# Fitting a helical minibinder to a CBM20 domain-containing protein

One valine stands out on the target, a CBM20 domain-containing protein from Gammaproteobacteria. It sits in a loop beside strands rich in valine and threonine, and both the first and third helices of a 63-residue minibinder reach it. All structures and binding effects described here are computed, and none has been measured.

Target sequence: MPASGRRAGSVVTVIVAKYDVGFGNSLYIRGEGAGLSWDTSVLMKNVENDVWVWTTNEMTEGMVSFKFLINDSTEHWSSGDNLSASAGETTTVSPSF

Starting binder: QEISPEMQEAMERKVEKFNEILESEISEEEKKRKFEEALEKYKKGSKFYKLLEHIYKDIFFNN

Computed backbone of the complex, before any changes:
Amino acid sequence: MPASGRRAGSVVTVIVAKYDVGFGNSLYIRGEGAGLSWDTSVLMKNVENDVWVWTTNEMTEGMVSFKFLINDSTEHWSSGDNLSASAGETTTVSPSF
Amino acid sequence: QEISPEMQEAMERKVEKFNEILESEISEEEKKRKFEEALEKYKKGSKFYKLLEHIYKDIFFNN
Repeated sequence: MPASGRRAGSVVTVIVAKYDVGFGNSLYIRGEGAGLSWDTSVLMKNVENDVWVWTTNEMTEGMVSFKFLINDSTEHWSSGDNLSASAGETTTVSPSF
Repeated sequence: QEISPEMQEAMERKVEKFNEILESEISEEEKKRKFEEALEKYKKGSKFYKLLEHIYKDIFFNN
């Protein structure tokens, strides 16, 4: 297996969510594209009290579609329509629940 | 509390720098070293260090 898993022409893509979930809680992301799934959540990395990131180096082009959940609970989806992020960009959002 | 334009731009520039290194014509070993040099400029535990370290580990340690 390649040590990095990176393909030629791949770029780092970042989704930043600004939201204070409160002590003891975590933000998760689900979606389509870059290995995301609507059925299985990915725990986001907490980089500041109210700042959460998801990153991927698997994209070369295209977009991902996504939403967030608090504590991987299907009763606590972020509100609104699905969001999108383009390969190689850092997409920053402030979700509502 | 909305994310500030300054914080958004700062995060974008940091990620863009990493992508510039990835696209350069240097060896993978040199890319790794340049990422490590860039990381050393940030205070450990800061939000930018945590973001960039997360990306660095994803690229070179594939977890």

That valine is target Val12. Mutations always refer to the binder, and each variant is built on and compared with the template, the best design so far.

## p.Met11Tyr/p.Leu22Ala/p.Ile59Leu

In helix 1, binder Met11 rests on target Val16 and binder Leu22 on target Arg6; in helix 3, Ile59 meets target Asn57. If you make these three mutations, predicted binding goes down sharply. No reliable pose emerges, so the contacts cannot assign blame.

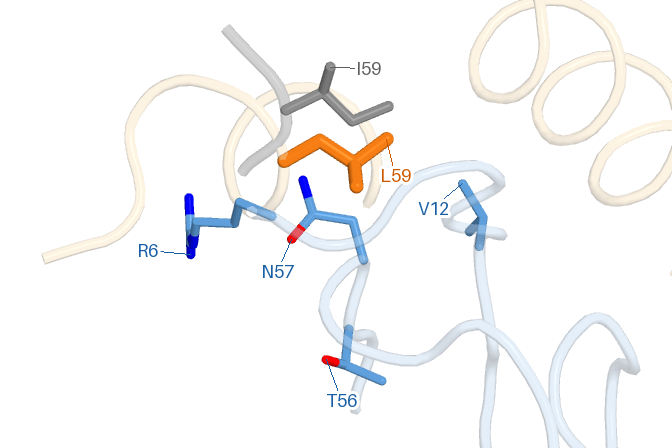
Binder p.Ile59Leu, old side chain gray and new orange, with target Arg6, Val12, Thr56 and Asn57 in blue. Each close-up shows one of several predicted models, with close polar atoms joined by dashes; the text follows the consensus of the predictions, so the two can differ.

## p.Glu2Asp/p.Leu22Phe

Glu2, in the binder's opening loop, hydrogen-bonds through its backbone to target Lys18, while binder Leu22 touches target Arg6. Modelled engagement by this variant wanes severely, leaving no dependable pose. Both variants replacing Leu22 fare badly, but neither isolates it.

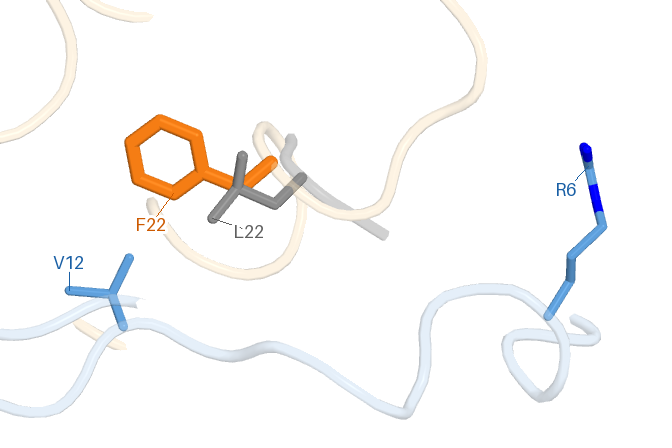
Binder p.Leu22Phe with target Arg6 and Val12.

## p.Gln1Asp/p.Asn19Met

Binder Gln1 grazes target Lys18 and Ser94. Asn19, in helix 1, lies against target Val11 and Val12 and hydrogen-bonds to the latter's backbone. As a result of these mutations, predicted affinity decreases greatly. The binder's placement becomes uncertain, possibly because methionine cannot supply that bond.

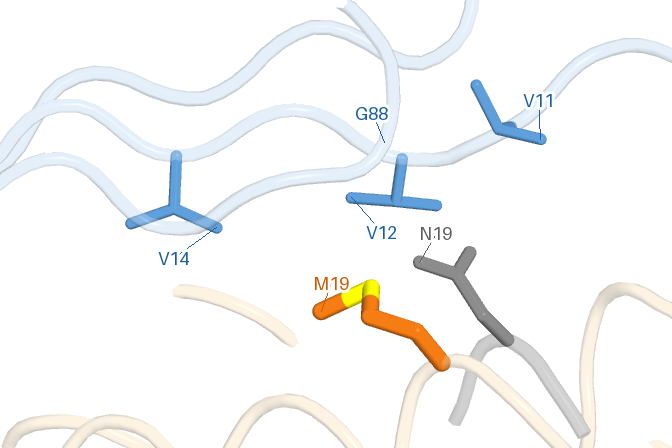
Binder p.Asn19Met with target Val11, Val12, Val14 and Gly88.

## p.Asn19Ile

Here binder Asn19, partner to the target Val12 backbone, changes alone. Engineered into the template, p.Asn19Ile loosens predicted binding drastically, and no convincing pose remains. Isoleucine might seem at home among valines, but the site probably needs asparagine's amide, which both isoleucine and methionine lack.

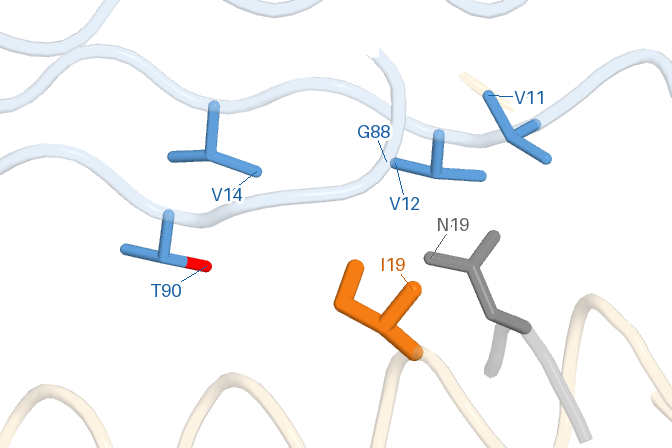
Binder p.Asn19Ile with target Val11, Val12, Val14, Gly88 and Thr90.

## p.His54Gln

Binder His54, in helix 3, touches target Lys45 and hydrogen-bonds to target Thr55. If you make p.His54Gln, predicted binding goes up. Gln54 still contacts that threonine, whose hydrogen bond now comes from binder Asp58. A flexible glutamine may let this polar patch settle more comfortably than a ring does. The mutation joins the template.

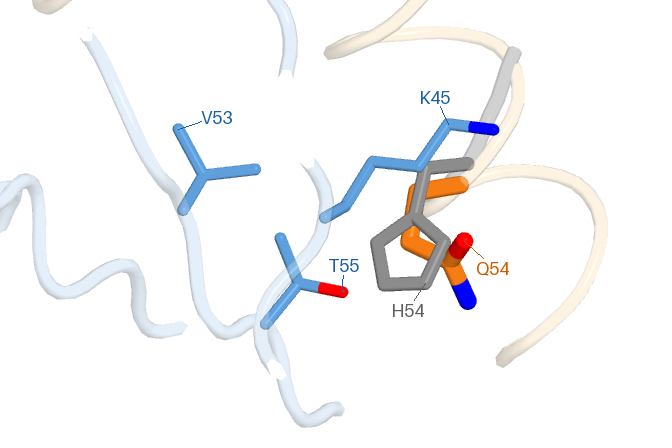
Binder p.His54Gln with target Lys45, Val53 and Thr55.

## p.Met11Gln/p.Val15Tyr/p.Lys47Glu

Binder Met11 covers target Val16, and binder Val15, a turn along helix 1, covers target Val12 and Val14. Lys47, in helix 3, touches target Val47 and forms a salt bridge with target Glu48. Computed engagement wanes steeply, with no trustworthy pose. Added polarity, crowding and charge repulsion, respectively, are plausible causes that cannot be separated here.

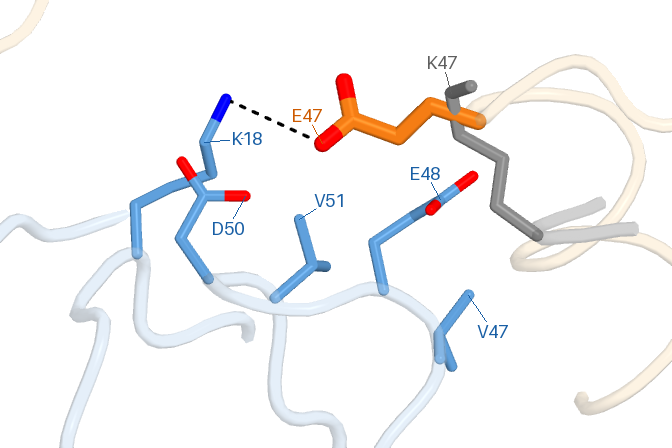
Binder p.Lys47Glu with target Lys18, Val47, Glu48, Asp50 and Val51.

## p.Ile3Tyr/p.Asn62Leu

In the binder's terminal loops, Ile3 leans on target Lys18 and Thr92, and Asn62 skims target Ser4 and Gly5. As a result of this pair, expected affinity decreases greatly.

Binder Tyr3 additionally reaches target Val16, and the pose shifts. Despite gains elsewhere, helix 1 loses contacts with target Val14, Val16 and Thr90. The large ring may displace that helix, although the other mutation could contribute.

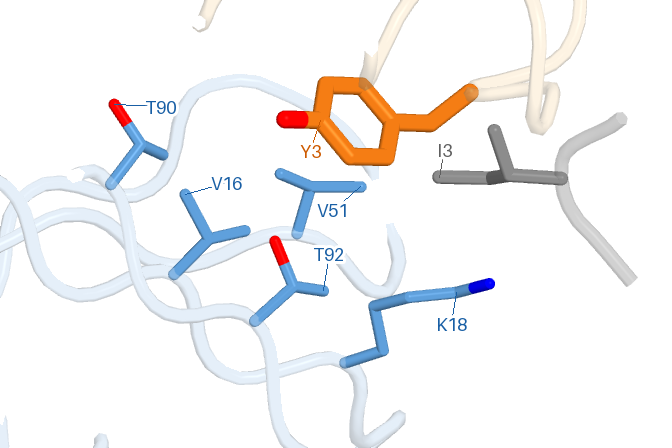
Binder p.Ile3Tyr, the old binder laid onto the new pose, with target Val16, Lys18, Val51, Thr90 and Thr92.

## p.Lys47Ile

Binder Lys47 lies across target Val47 and pairs with target Glu48. Engineered into the template, p.Lys47Ile roughly preserves predicted binding. Isoleucine keeps only the valine contact, suggesting that the salt bridge is dispensable, as exposed ion pairs often are. The template stays the same.

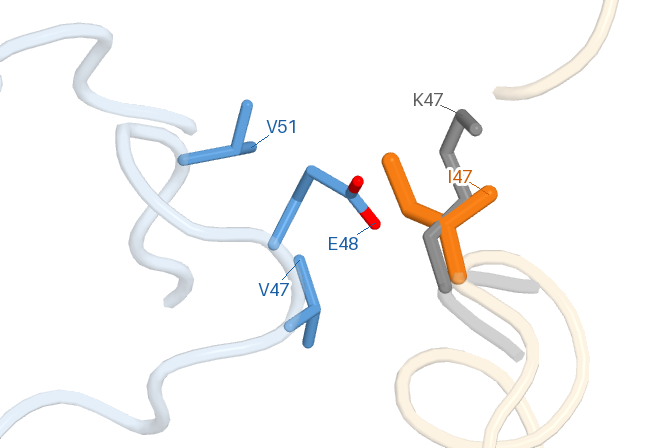
Binder p.Lys47Ile with target Val47, Glu48 and Val51.

## p.Glu28Asp/p.Lys47Val

Glu28, in binder helix 2, forms a salt bridge with target Arg6, as binder Lys47 does with target Glu48. If you make both mutations, modelled binding goes up.

Binder Asp28 has no lasting target contact, while binder Val47 nestles against target Val47 and Glu48. Both salt bridges are gone, so compact packing may matter more here than charge pairing, though neither mutation earns sole credit. Both are carried forward.

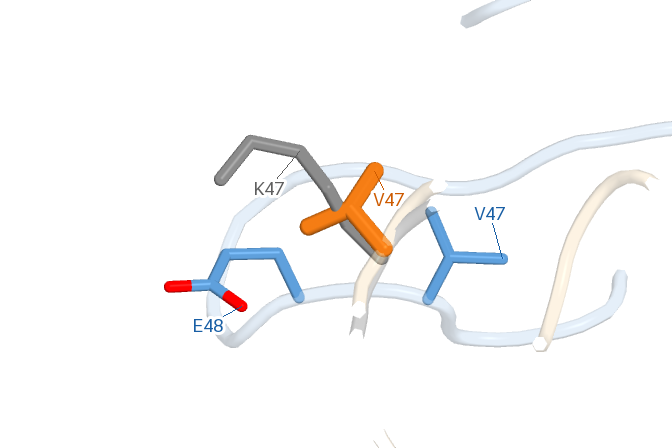
Binder p.Lys47Val with target Val47 and Glu48.

## p.Ile3Leu/p.Asp58Met

In this template, binder Ile3 touches target Val16, Lys18 and Thr92, and Asp58, in helix 3, hydrogen-bonds to target Thr55. Predicted engagement by this variant intensifies.

Binder Leu3 retains target Lys18 and Thr92. Binder Met58 spreads across target Val12, Thr55, Thr56 and Asn57, while binder Ile59 leaves that asparagine. Methionine's broad reach plausibly outweighs the lost hydrogen bond, but leucine may also help. Both enter the template.

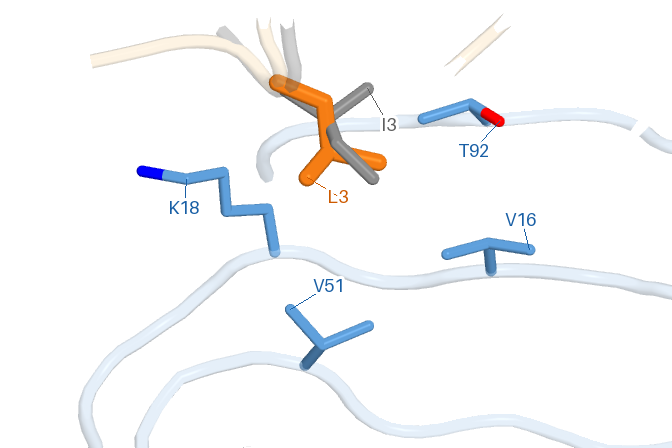
Binder p.Ile3Leu with target Val16, Lys18, Val51 and Thr92.

## p.Glu2Gln/p.Gln8Arg/p.Glu12Arg

Binder Glu2 now only brushes target Lys18 and Ser94. In helix 1, Gln8 meets target Thr92 and Glu12 meets target Thr90. As a result of these mutations, computed affinity increases.

Binder Gln2 and Arg8 keep their predecessors' contacts, Arg12 scarcely reaches its threonine, and Gln1 loses a backbone hydrogen bond to target Lys18. The binder becomes more positive, but the contacts do not explain the gain. All three mutations are kept.

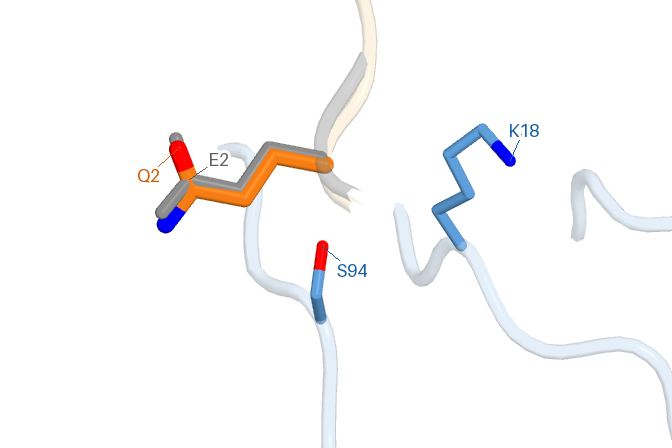
Binder p.Glu2Gln with target Lys18 and Ser94.

## p.Leu3Val/p.Arg8Trp

Binder Leu3 and Arg8 share target Thr92, and the leucine also touches target Lys18. Engineered into the template, this pair loosens predicted binding severely. Binder Val3 loses steady contact, while Trp8 spans target Val16, Lys18, Val51 and Thr92. Valine may be too short, and the bulky ring seems a poor substitute for the loop's packing.

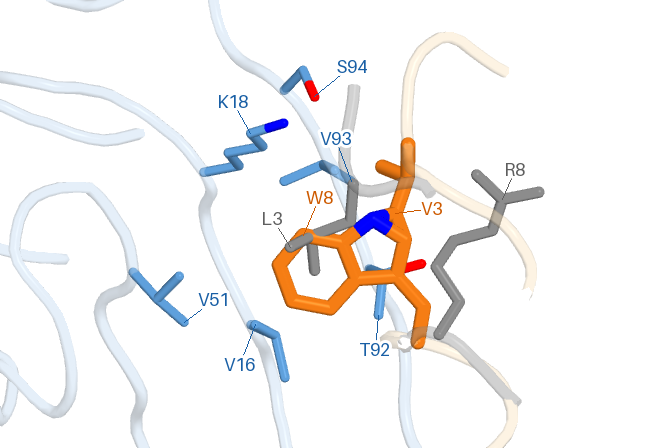
Binder p.Leu3Val/p.Arg8Trp with target Val16, Lys18, Val51 and Thr92 through Ser94.

## p.Ile55Leu

Binder Ile55, in helix 3, sits against target Val12 and Thr55. If you make p.Ile55Leu, predicted binding goes down. Leucine keeps both partners, but binder Leu51 loses target Val53. Moving the side chain's branch point may disturb packing a helical turn away.

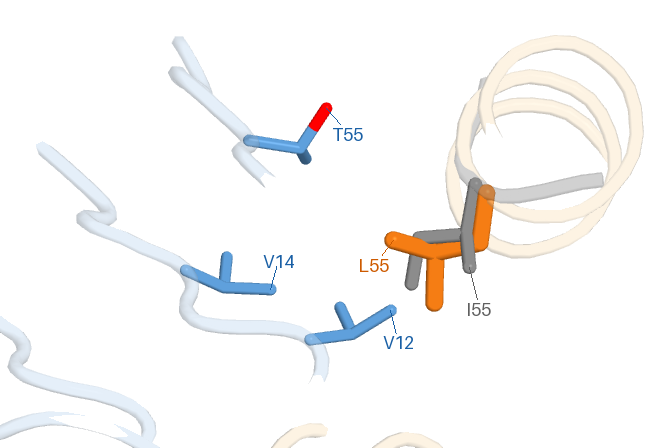
Binder p.Ile55Leu with target Val12, Val14 and Thr55.

## p.Glu9Ala/p.Ser24Gln

Neither binder Glu9, in helix 1, nor Ser24, in the following loop, touches the target consistently. Modelled engagement persists essentially unchanged. The replacements also stay off the interface, which likely explains this, although binder Asn19 loses a hydrogen bond to the target Gly88 backbone and binder Ile59 leaves target Val12. Neither mutation is kept.

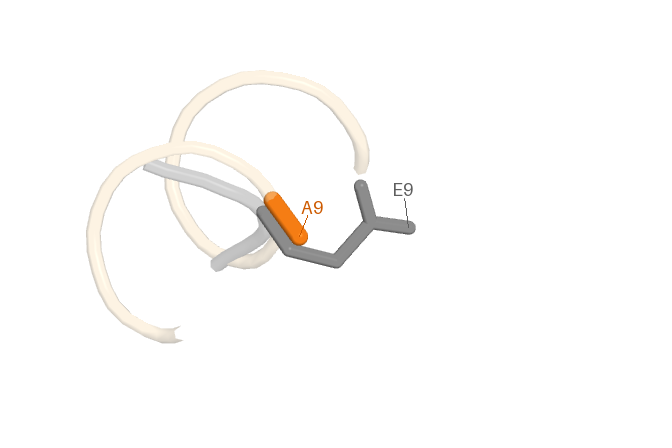
Binder p.Glu9Ala, with no target residue near enough to draw.

## p.Ile55Leu/p.Ile59Val

Both binder isoleucines contact target Val12, and Ile55 also meets target Thr55. With these mutations, predicted affinity approximately holds.

Binder Leu55 keeps its partners, Val59 makes only glancing contact, and Leu51 again loses target Val53. However, binder Phe18 gains target Val12, binder Glu23 gains target Val11, and binder Gln54 hydrogen-bonds to target Thr55. The smaller valine may permit an adjustment that offsets leucine's cost. The template is unchanged.

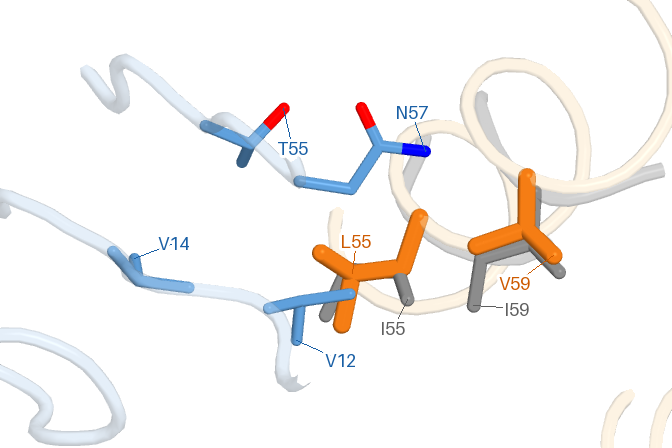
Binder p.Ile55Leu/p.Ile59Val with target Val12, Val14, Thr55 and Asn57.

## p.Glu25Asp/p.Phe48Val

Binder Glu25, in a loop, and Phe48, in helix 3, have no stable target contact. Engineered into the template, this pair loosens predicted binding. Neither replacement engages the target. Binder Leu3 gains target Val51 and binder Leu51 gains target Val14, while binder Asn19 loses its bond to target Gly88. The cause is unclear, though removing the aromatic ring could alter the binder's own packing.

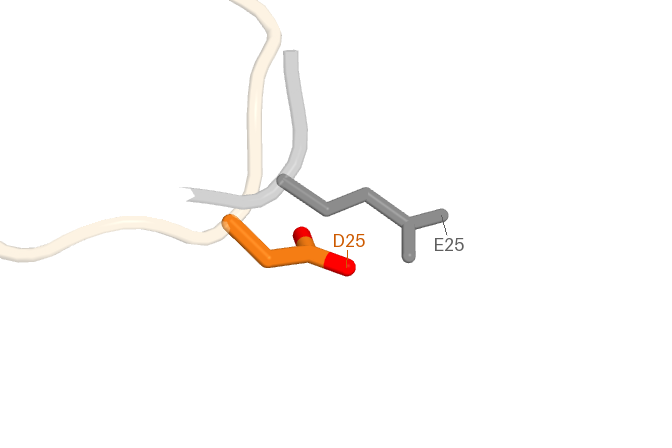
Binder p.Glu25Asp, with no target residue within drawing range.

## The resulting design

The best design combines p.Glu2Gln/p.Ile3Leu/p.Gln8Arg/p.Glu12Arg/p.Glu28Asp/p.Lys47Val/p.His54Gln/p.Asp58Met. It is predicted to bind far better than the starting binder, with a confidently modelled interface.

Final binder: QQLSPEMREAMRRKVEKFNEILESEISDEEKKRKFEEALEKYKKGSVFYKLLEQIYKMIFFNN

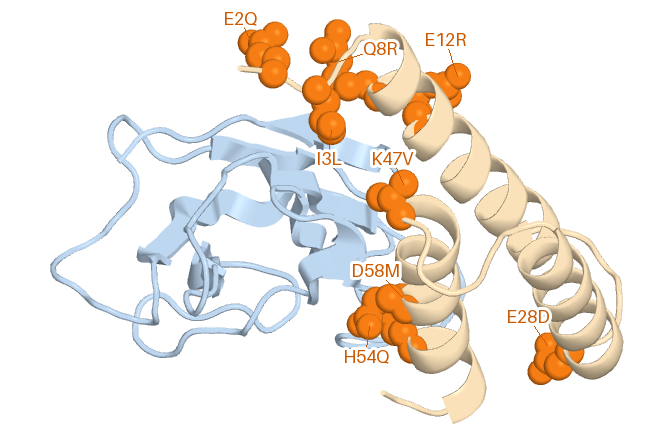
The whole final complex, target pale blue and binder pale orange, with side chains that differ from the start as orange spheres.

## What this target wants

The predictions favor aliphatic packing around a polar anchor. That anchor is binder Asn19, which hydrogen-bonds to the backbone of target Val12 and Gly88. Binder Met11, Val15 and Leu51 cover target Val16, Val14 and Val53, respectively, while binder Ile55, Met58 and Ile59 gather around target Val12.

Beside target Thr55, the models prefer glutamine to histidine at binder position 54. They also favor binder Leu3 against target Lys18 and Thr92, arginines at binder positions 8 and 12, a compact valine at 47 and a flexible methionine at 58, although each arrives with other mutations. The salt bridges from binder positions 28 and 47 appear expendable.

The predictions argue most directly against a hydrophobic replacement for binder Asn19 and against p.Ile55Leu alone. With less certainty, they discourage bulky aromatics at binder positions 3, 8, 11 and 15, shortening Leu3, replacing Leu22 and shrinking Phe48.